Designing a nanobody against a Chitinophagaceae response regulator

The target is a response regulator transcription factor from Chitinophagaceae, possibly a single domain of it: MKKVMIIEDDEAILDALSIIFTRAGYETSGFINGNFLLEGEFDIPDLFVIDKLLLGVDGLDICKYLKGLPATQHLPIIILSATPYLQEQVKRAGADGYLEKPFSNNNLLQLAEDLLNGTNRPLH

The starting nanobody, numbered sequentially along its chain, is: QVQLQESGGGLVQPGGSLRLSCAASGTTFRPIAMGWYRQAPGKERELVASILSSGTTKYAESVEGRFTISRDNVKNTLYLQMNSLKPEDTAMYYCRDQISKSWGQGTQVTVSS

The structures and changes in binding described here are all computed predictions, not measurements.

1. Suppose we introduce Ser50→Lys in the nanobody's CDR2. What happens to binding? It is predicted to decrease. The mutation replaces a small polar side chain with a long, positively charged one. Neither version settles into a reliable position on the target, so there are no trustworthy contacts to explain the drop. The starting sequence remains the incumbent, the best design so far.

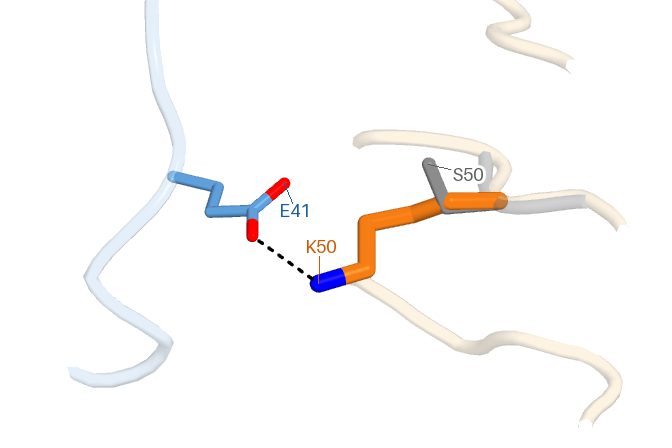
Ser50→Lys near target Glu41, with the old binder laid onto the new pose, the old side chain in gray, the new one in orange and target residues in blue. The close-ups each come from a single predicted structure, whose polar contacts are dashed; the text follows the consensus of the predictions, so the two can differ.

2. Would you expect Thr28→Ser and Arg30→Glu in CDR1, together with Gln98→Phe in CDR3, to destabilise the complex? No, the complex is predicted to be stabilised, and the nanobody now takes up a definite position. Its Phe98 packs against the target's Leu115, a natural pairing of hydrophobic side chains. Ser28 only grazes target Glu88, while Glu30 rests against target Arg92 but also lies near the like charge of Glu88. The three mutations arrive together, so none can take sole credit, and all are carried into the new incumbent.

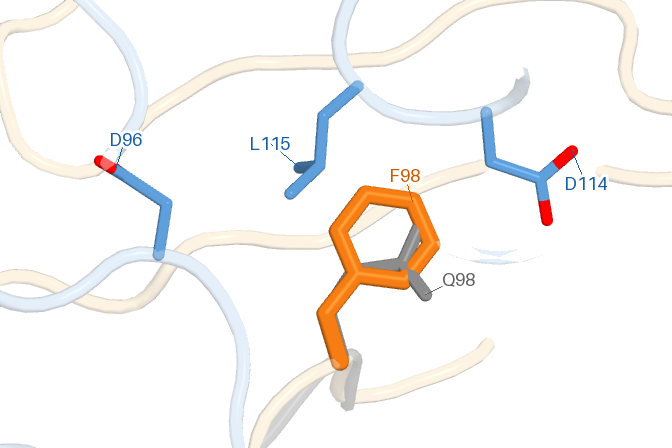
Gln98→Phe, with target Asp96, Asp114 and Leu115.

3. Hypothetically, would Ser53→Lys in CDR2 make this nanobody worse at binding or better? Worse, the prediction says. Ser53 hydrogen-bonds to the target's Lys67 and Asp96 and to the backbone of its Gly94. Lysine keeps only a backbone hydrogen bond to Asp96 and leans on Gly94. A short hydroxyl seems to suit this polar spot better than a long chain that brings another positive charge toward target Lys67. Ser53 stays.

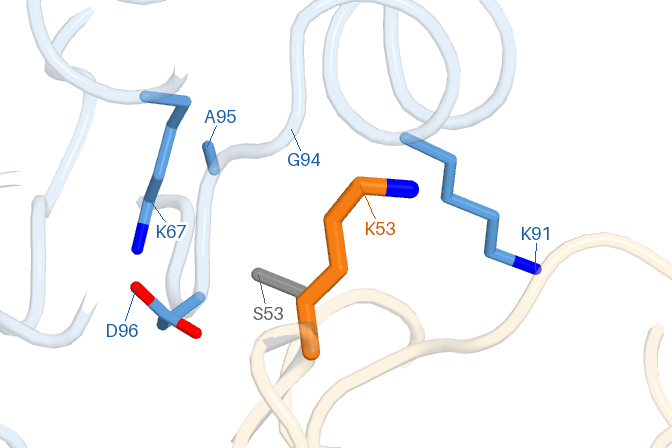
Ser53→Lys, with target Lys67, Lys91, Gly94, Ala95 and Asp96.

4. What happens to binding if we introduce Tyr59→Ser in CDR2? Predicted binding stays about where it was. Tyr59 packs on the target's Arg121 and makes a backbone-to-backbone hydrogen bond with its Thr119. Serine has no lasting contact, and the neighbouring binder residue Lys58 loses its packing on target Leu115 and its hydrogen bond to Asn120. These contacts may be worth little, or their loss may be offset as binder Glu30 parts from the like charge of target Glu88. With no clear gain, the incumbent stands.

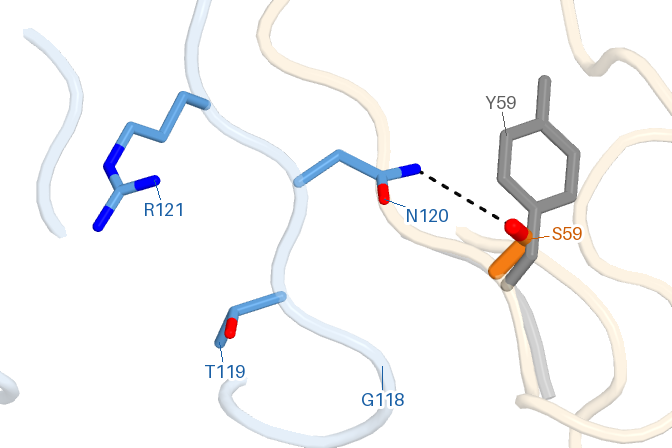
Tyr59→Ser, with target Gly118, Thr119, Asn120 and Arg121.

5. Is Phe98→Asn in CDR3 likely to destabilise the complex? Yes, the complex is predicted to be less stable, and its arrangement becomes uncertain. The ring that lay against the target's Leu115 gives way to a small polar amide. The starting nanobody also had an amide here, glutamine, and also lacked a settled position, which suggests that this site needs a hydrophobic side chain. Phe98 is kept.

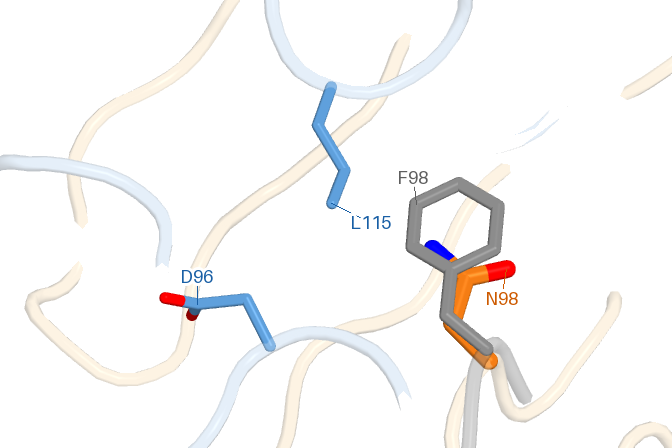
Phe98→Asn, with target Asp96 and Leu115.

6. Would Asp97→Pro in CDR3 make the nanobody a worse binder or a better one? Far worse, by prediction, with no dependable placement on the target. The binder's Asp97 forms a salt bridge with the target's Lys91. Proline removes that charge, and it also restricts the backbone and lacks an amide hydrogen, so either lost attraction or a distorted loop could be responsible. The incumbent is unchanged.

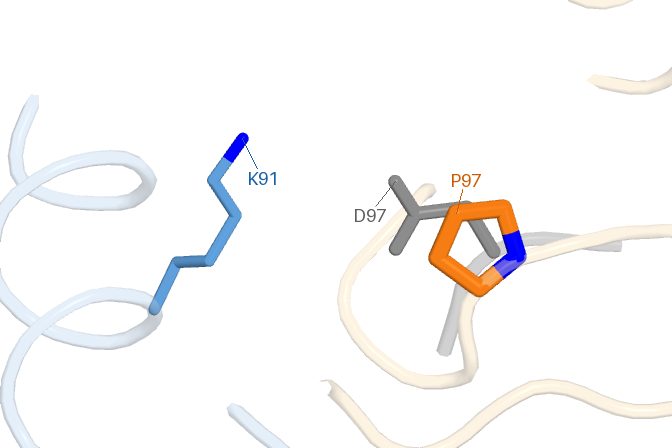
Asp97→Pro, with target Lys91.

7. Say we introduce Thr27→Ile and Ser28→Tyr in CDR1, along with Ser54→Thr in CDR2. What happens to binding? Predicted binding falls sharply, and the complex no longer has a clear arrangement. The original residues hardly reach the target: Thr27 brushes its Lys91, Ser28 its Glu88, and Ser54 its Gln73 and His74. Losing such light contacts does not explain so large a fall. Added bulk or altered loop shapes might, but the mutations cannot be judged separately, and all are dropped.

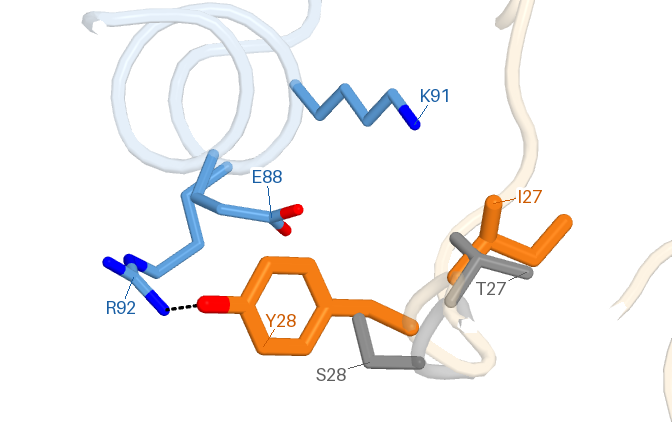
Thr27→Ile and Ser28→Tyr, with target Glu88, Lys91 and Arg92.

8. Would you expect Leu52→Asp in CDR2, with Asp97→Phe and Ser100→Thr in CDR3, to destabilise the complex? Yes, a large loss of stability is predicted, and no reliable binding position remains. Leu52 packs on the target's Pro76 and Asp96, so an aspartate there would put two negative charges side by side. Phe97 cannot form the salt bridge to target Lys91, and Ser100 had only been skimming target Gln87. The first two mutations are plausible causes, though this design isolates neither. The incumbent stays.

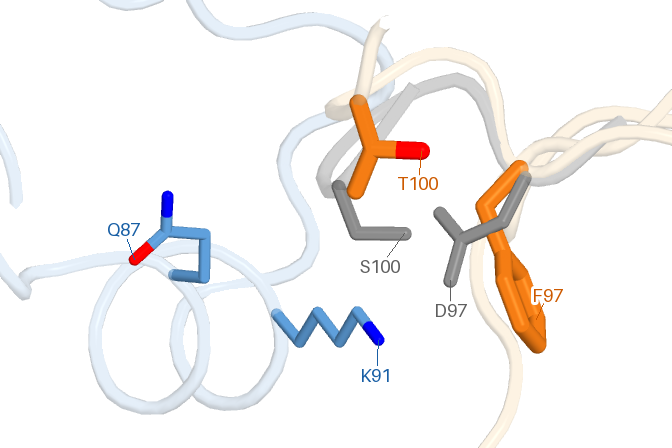
Asp97→Phe and Ser100→Thr, with target Gln87 and Lys91 and the variant laid onto the earlier design's pose.

9. Would Gly26→Ala and Glu30→Asp in CDR1, plus Ser54→Leu in CDR2, make binding worse or better? The predicted answer is worse. Position 26 has no regular contact in either form. The shorter Asp30 gives up the packing on target Arg92 and only grazes Lys91, while Leu54 now packs against the target's Lys67 and Gln73. A hydrophobic side chain may be a poor match for those polar neighbours, but any of the three mutations could account for the decline. None is kept.

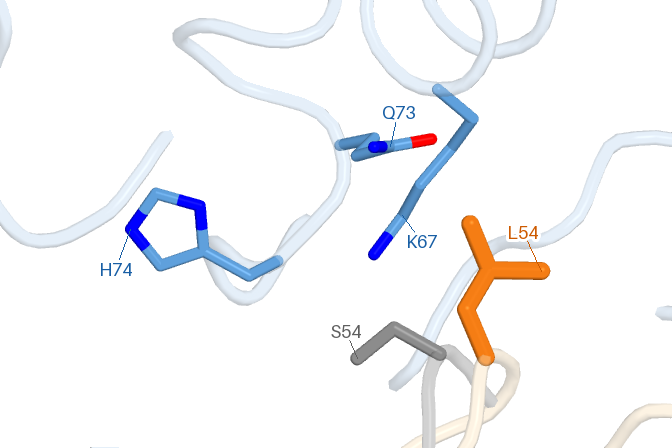
Ser54→Leu, with target Lys67, Gln73 and His74.

10. Suppose we make Lys101→Asn in CDR3. What happens to binding? A large increase is predicted. Lys101 scarcely touches the target's Tyr98 and Leu99, whereas asparagine hydrogen-bonds to the backbone of Tyr98. A short amide is well suited to meeting the backbone of a strand. Elsewhere, binder Arg96 gains a salt bridge with target Asp114, Lys58 trades packing on target Leu115 for a hydrogen bond to its backbone, and Glu30 is no longer close to target Glu88. The gain probably reflects this wider settling as well as the new bond. This design becomes the incumbent.

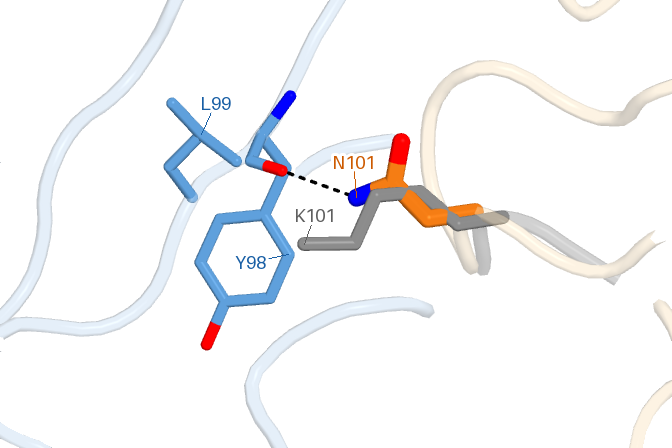
Lys101→Asn, with target Tyr98 and Leu99.

11. Should we expect Ile99→Leu in CDR3 to destabilise the complex? Yes, it is predicted to be less stable. Ile99 nestles between a target helix bearing Gln87, Val90 and Lys91 and the stretch from Ala95 to Tyr98. Leucine keeps its packing on Lys91, Asp96 and Gly97 but loses the rest. The two side chains are isomers, so the pocket appears to care about shape, favouring isoleucine's branch close to the backbone. Ile99 stays.

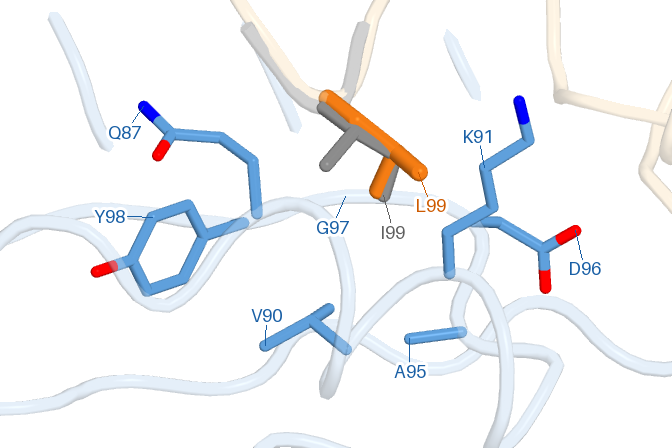
Ile99→Leu, with target Gln87, Val90, Lys91 and Ala95 through Tyr98.

12. Hypothetically, would Ile32→Thr and Ala33→Val in CDR1, with Tyr59→Val in CDR2, make a worse binder or a better one? A much worse one is predicted, with no settled position on the target. Ile32 packs on the target's Lys91, and threonine offers less hydrophobic surface. Ala33 sits against target Asp96, where valine may be too bulky. Tyr59, which contacts target Thr119 and Arg121, was replaced earlier at little cost, so suspicion leans toward the CDR1 pair, though valine need not behave as serine did. The incumbent holds.

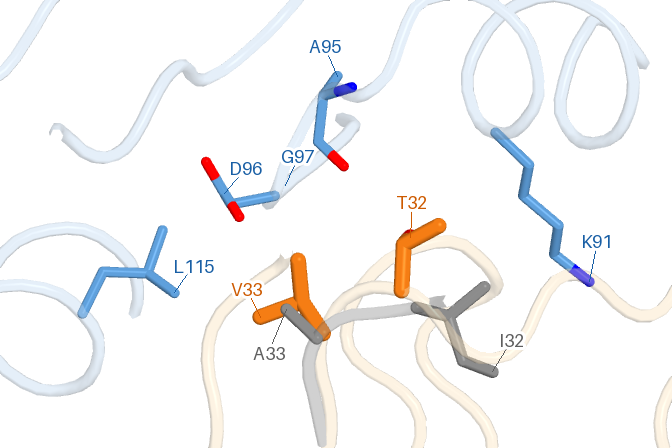
Ile32→Thr and Ala33→Val, with target Lys91, Ala95, Asp96, Gly97 and Leu115 and the variant laid onto the earlier design's pose.

13. What happens to binding if we introduce Ser100→Thr by itself in CDR3? Predicted binding rises greatly. Serine only skims the target's Gln87, while threonine, with its extra methyl group, packs against it. Binder Glu30 also gains a backbone hydrogen bond to target Lys91, although it leaves Arg92, Thr27 loses a hydrogen bond to Lys91, and Lys58 stops packing on target Leu116. The branched side chain may also steady CDR3. This mutation was part of design 8, where the accompanying changes probably masked its value. Thr100 joins the incumbent.

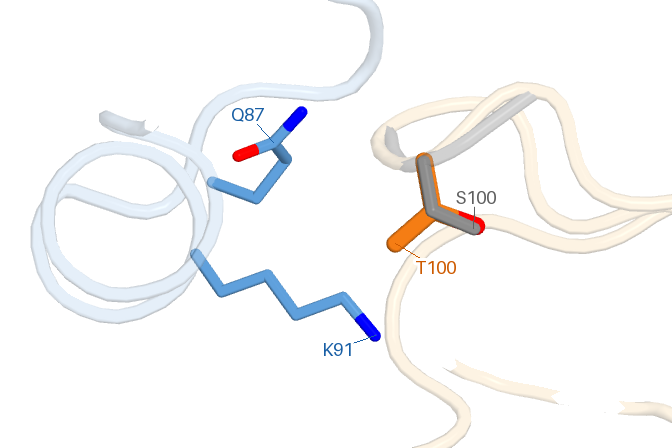
Ser100→Thr, with target Gln87 and Lys91.

14. Would you expect Ala33→Gly in CDR1 to destabilise the complex? Yes, and the predicted loss is large. Alanine's methyl group packs on the target's Asp96, which glycine hardly reaches. Binder Ser53 also loses its packing on target Gly94, and Glu30 its backbone bond to target Lys91. Glycine probably leaves a gap and loosens the loop. Taken with the less clear-cut valine result, this suggests that alanine is about the right size, and it is retained.

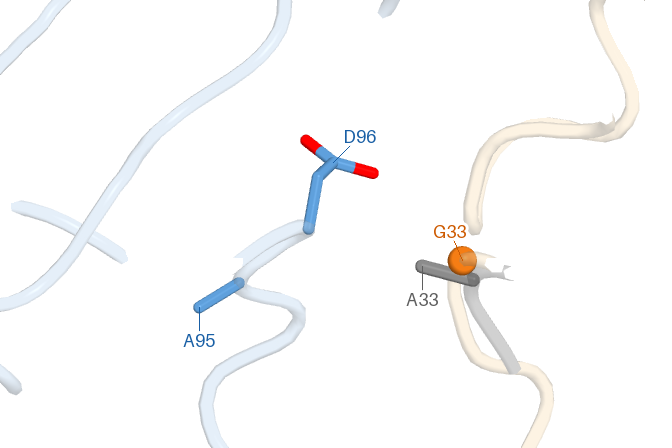
Ala33→Gly, with target Ala95 and Asp96.

15. Would Ile99→Ser in CDR3 leave the nanobody worse at binding or better? Far worse, according to the prediction, which no longer places it reliably. Serine is too small and polar to replace isoleucine's packing against the target's Val90, Ala95, Tyr98 and their neighbours. Leucine at least kept the nanobody in position, so hydrophobic bulk seems necessary here, with shape refining the fit. The incumbent keeps Ile99.

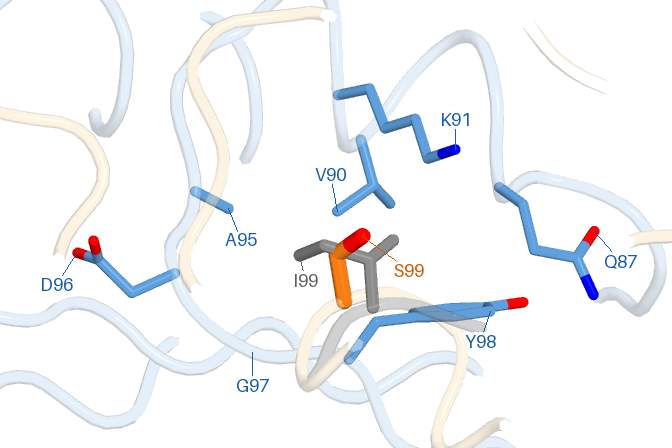
Ile99→Ser, with target Gln87, Val90, Lys91 and Ala95 through Tyr98.

16. Say we introduce Lys58→His in CDR2. What happens to binding? It is predicted to drop steeply. Lys58 hydrogen-bonds to the backbone of the target's Leu115 and Leu116, at the end of a helix, and packs on Gly118 and Asn120. Exposed carbonyls at a helix end are good partners for a positive amino group. Histidine, shorter and mostly neutral, makes neither bond and merely rests against target Asn117 and Gly118. Lys58 stays.

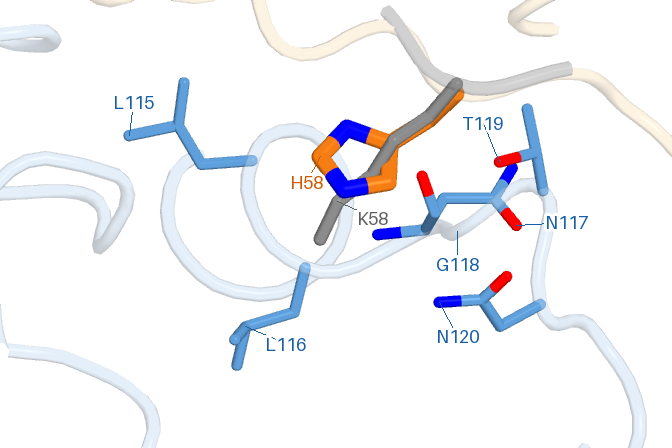
Lys58→His, with target Leu115 through Asn120.

17. With Thr100 now beside it, is Ile99→Leu likely to destabilise the complex? Yes, this time the predicted loss is large. Leucine packs only on the target's Lys91 and Gly97. Binder Asp97 loses its salt bridge to target Lys91 and Glu30 loses its backbone bond to the same residue, although Thr27 regains a hydrogen bond there. A poor fit in the pocket seems to disturb the contacts around it, and the incumbent stands.

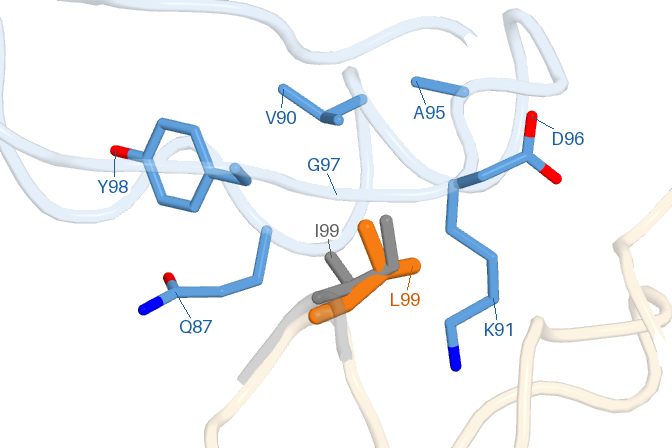
Ile99→Leu beside binder Thr100, with target Gln87, Val90, Lys91 and Ala95 through Tyr98.

The best design overall is design 13, which carries Thr28→Ser, Arg30→Glu, Gln98→Phe, Ser100→Thr and Lys101→Asn. It is predicted to bind far better than the starting nanobody, with a confidently modelled interface.

Its sequence is: QVQLQESGGGLVQPGGSLRLSCAASGTSFEPIAMGWYRQAPGKERELVASILSSGTTKYAESVEGRFTISRDNVKNTLYLQMNSLKPEDTAMYYCRDFITNSWGQGTQVTVSS

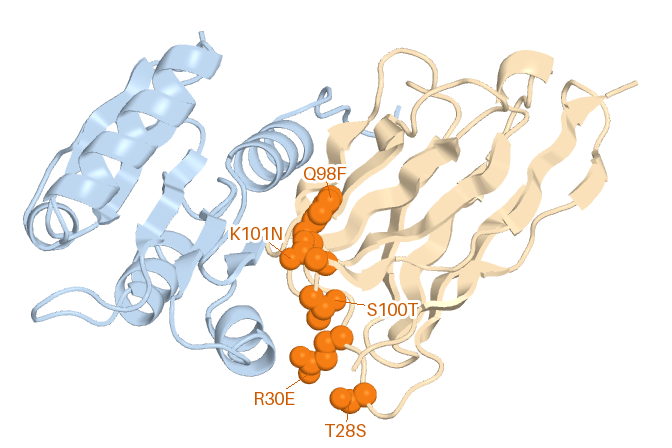
The whole final complex, with the target in pale blue, the binder in pale orange and the side chains that differ from the start as orange spheres.

What does this target want from a binder? The predictions favour a CDR3 that combines close packing with well-placed polar groups. Isoleucine at binder position 99 fills the pocket around target Val90, Ala95 and Tyr98, and phenylalanine at 98 covers target Leu111 and Leu115. Threonine at 100 packs on target Gln87, and asparagine at 101 bonds to the backbone of target Tyr98. Binder Asp97 and Arg96 pair with target Lys91 and Asp114 respectively, though Arg96 was never varied.

Outside CDR3, the predictions favour alanine at 33 and serine at 53 against target Asp96, and lysine at 58 reaching the helix end at target Leu115 and Leu116. Binder Ile32 and Leu52 add hydrophobic packing but were changed only in combinations. The framework residues Tyr37, Leu47 and Glu64 also touch the target and remain untested, while the ring of Tyr59 appeared dispensable in the one design that isolated it.

The predictions argue against small polar residues at binder positions 98 and 99, and even against leucine at 99. They also disfavour giving up Asp97, trimming Ala33 to glycine, putting lysine at 53 or replacing Lys58 with histidine.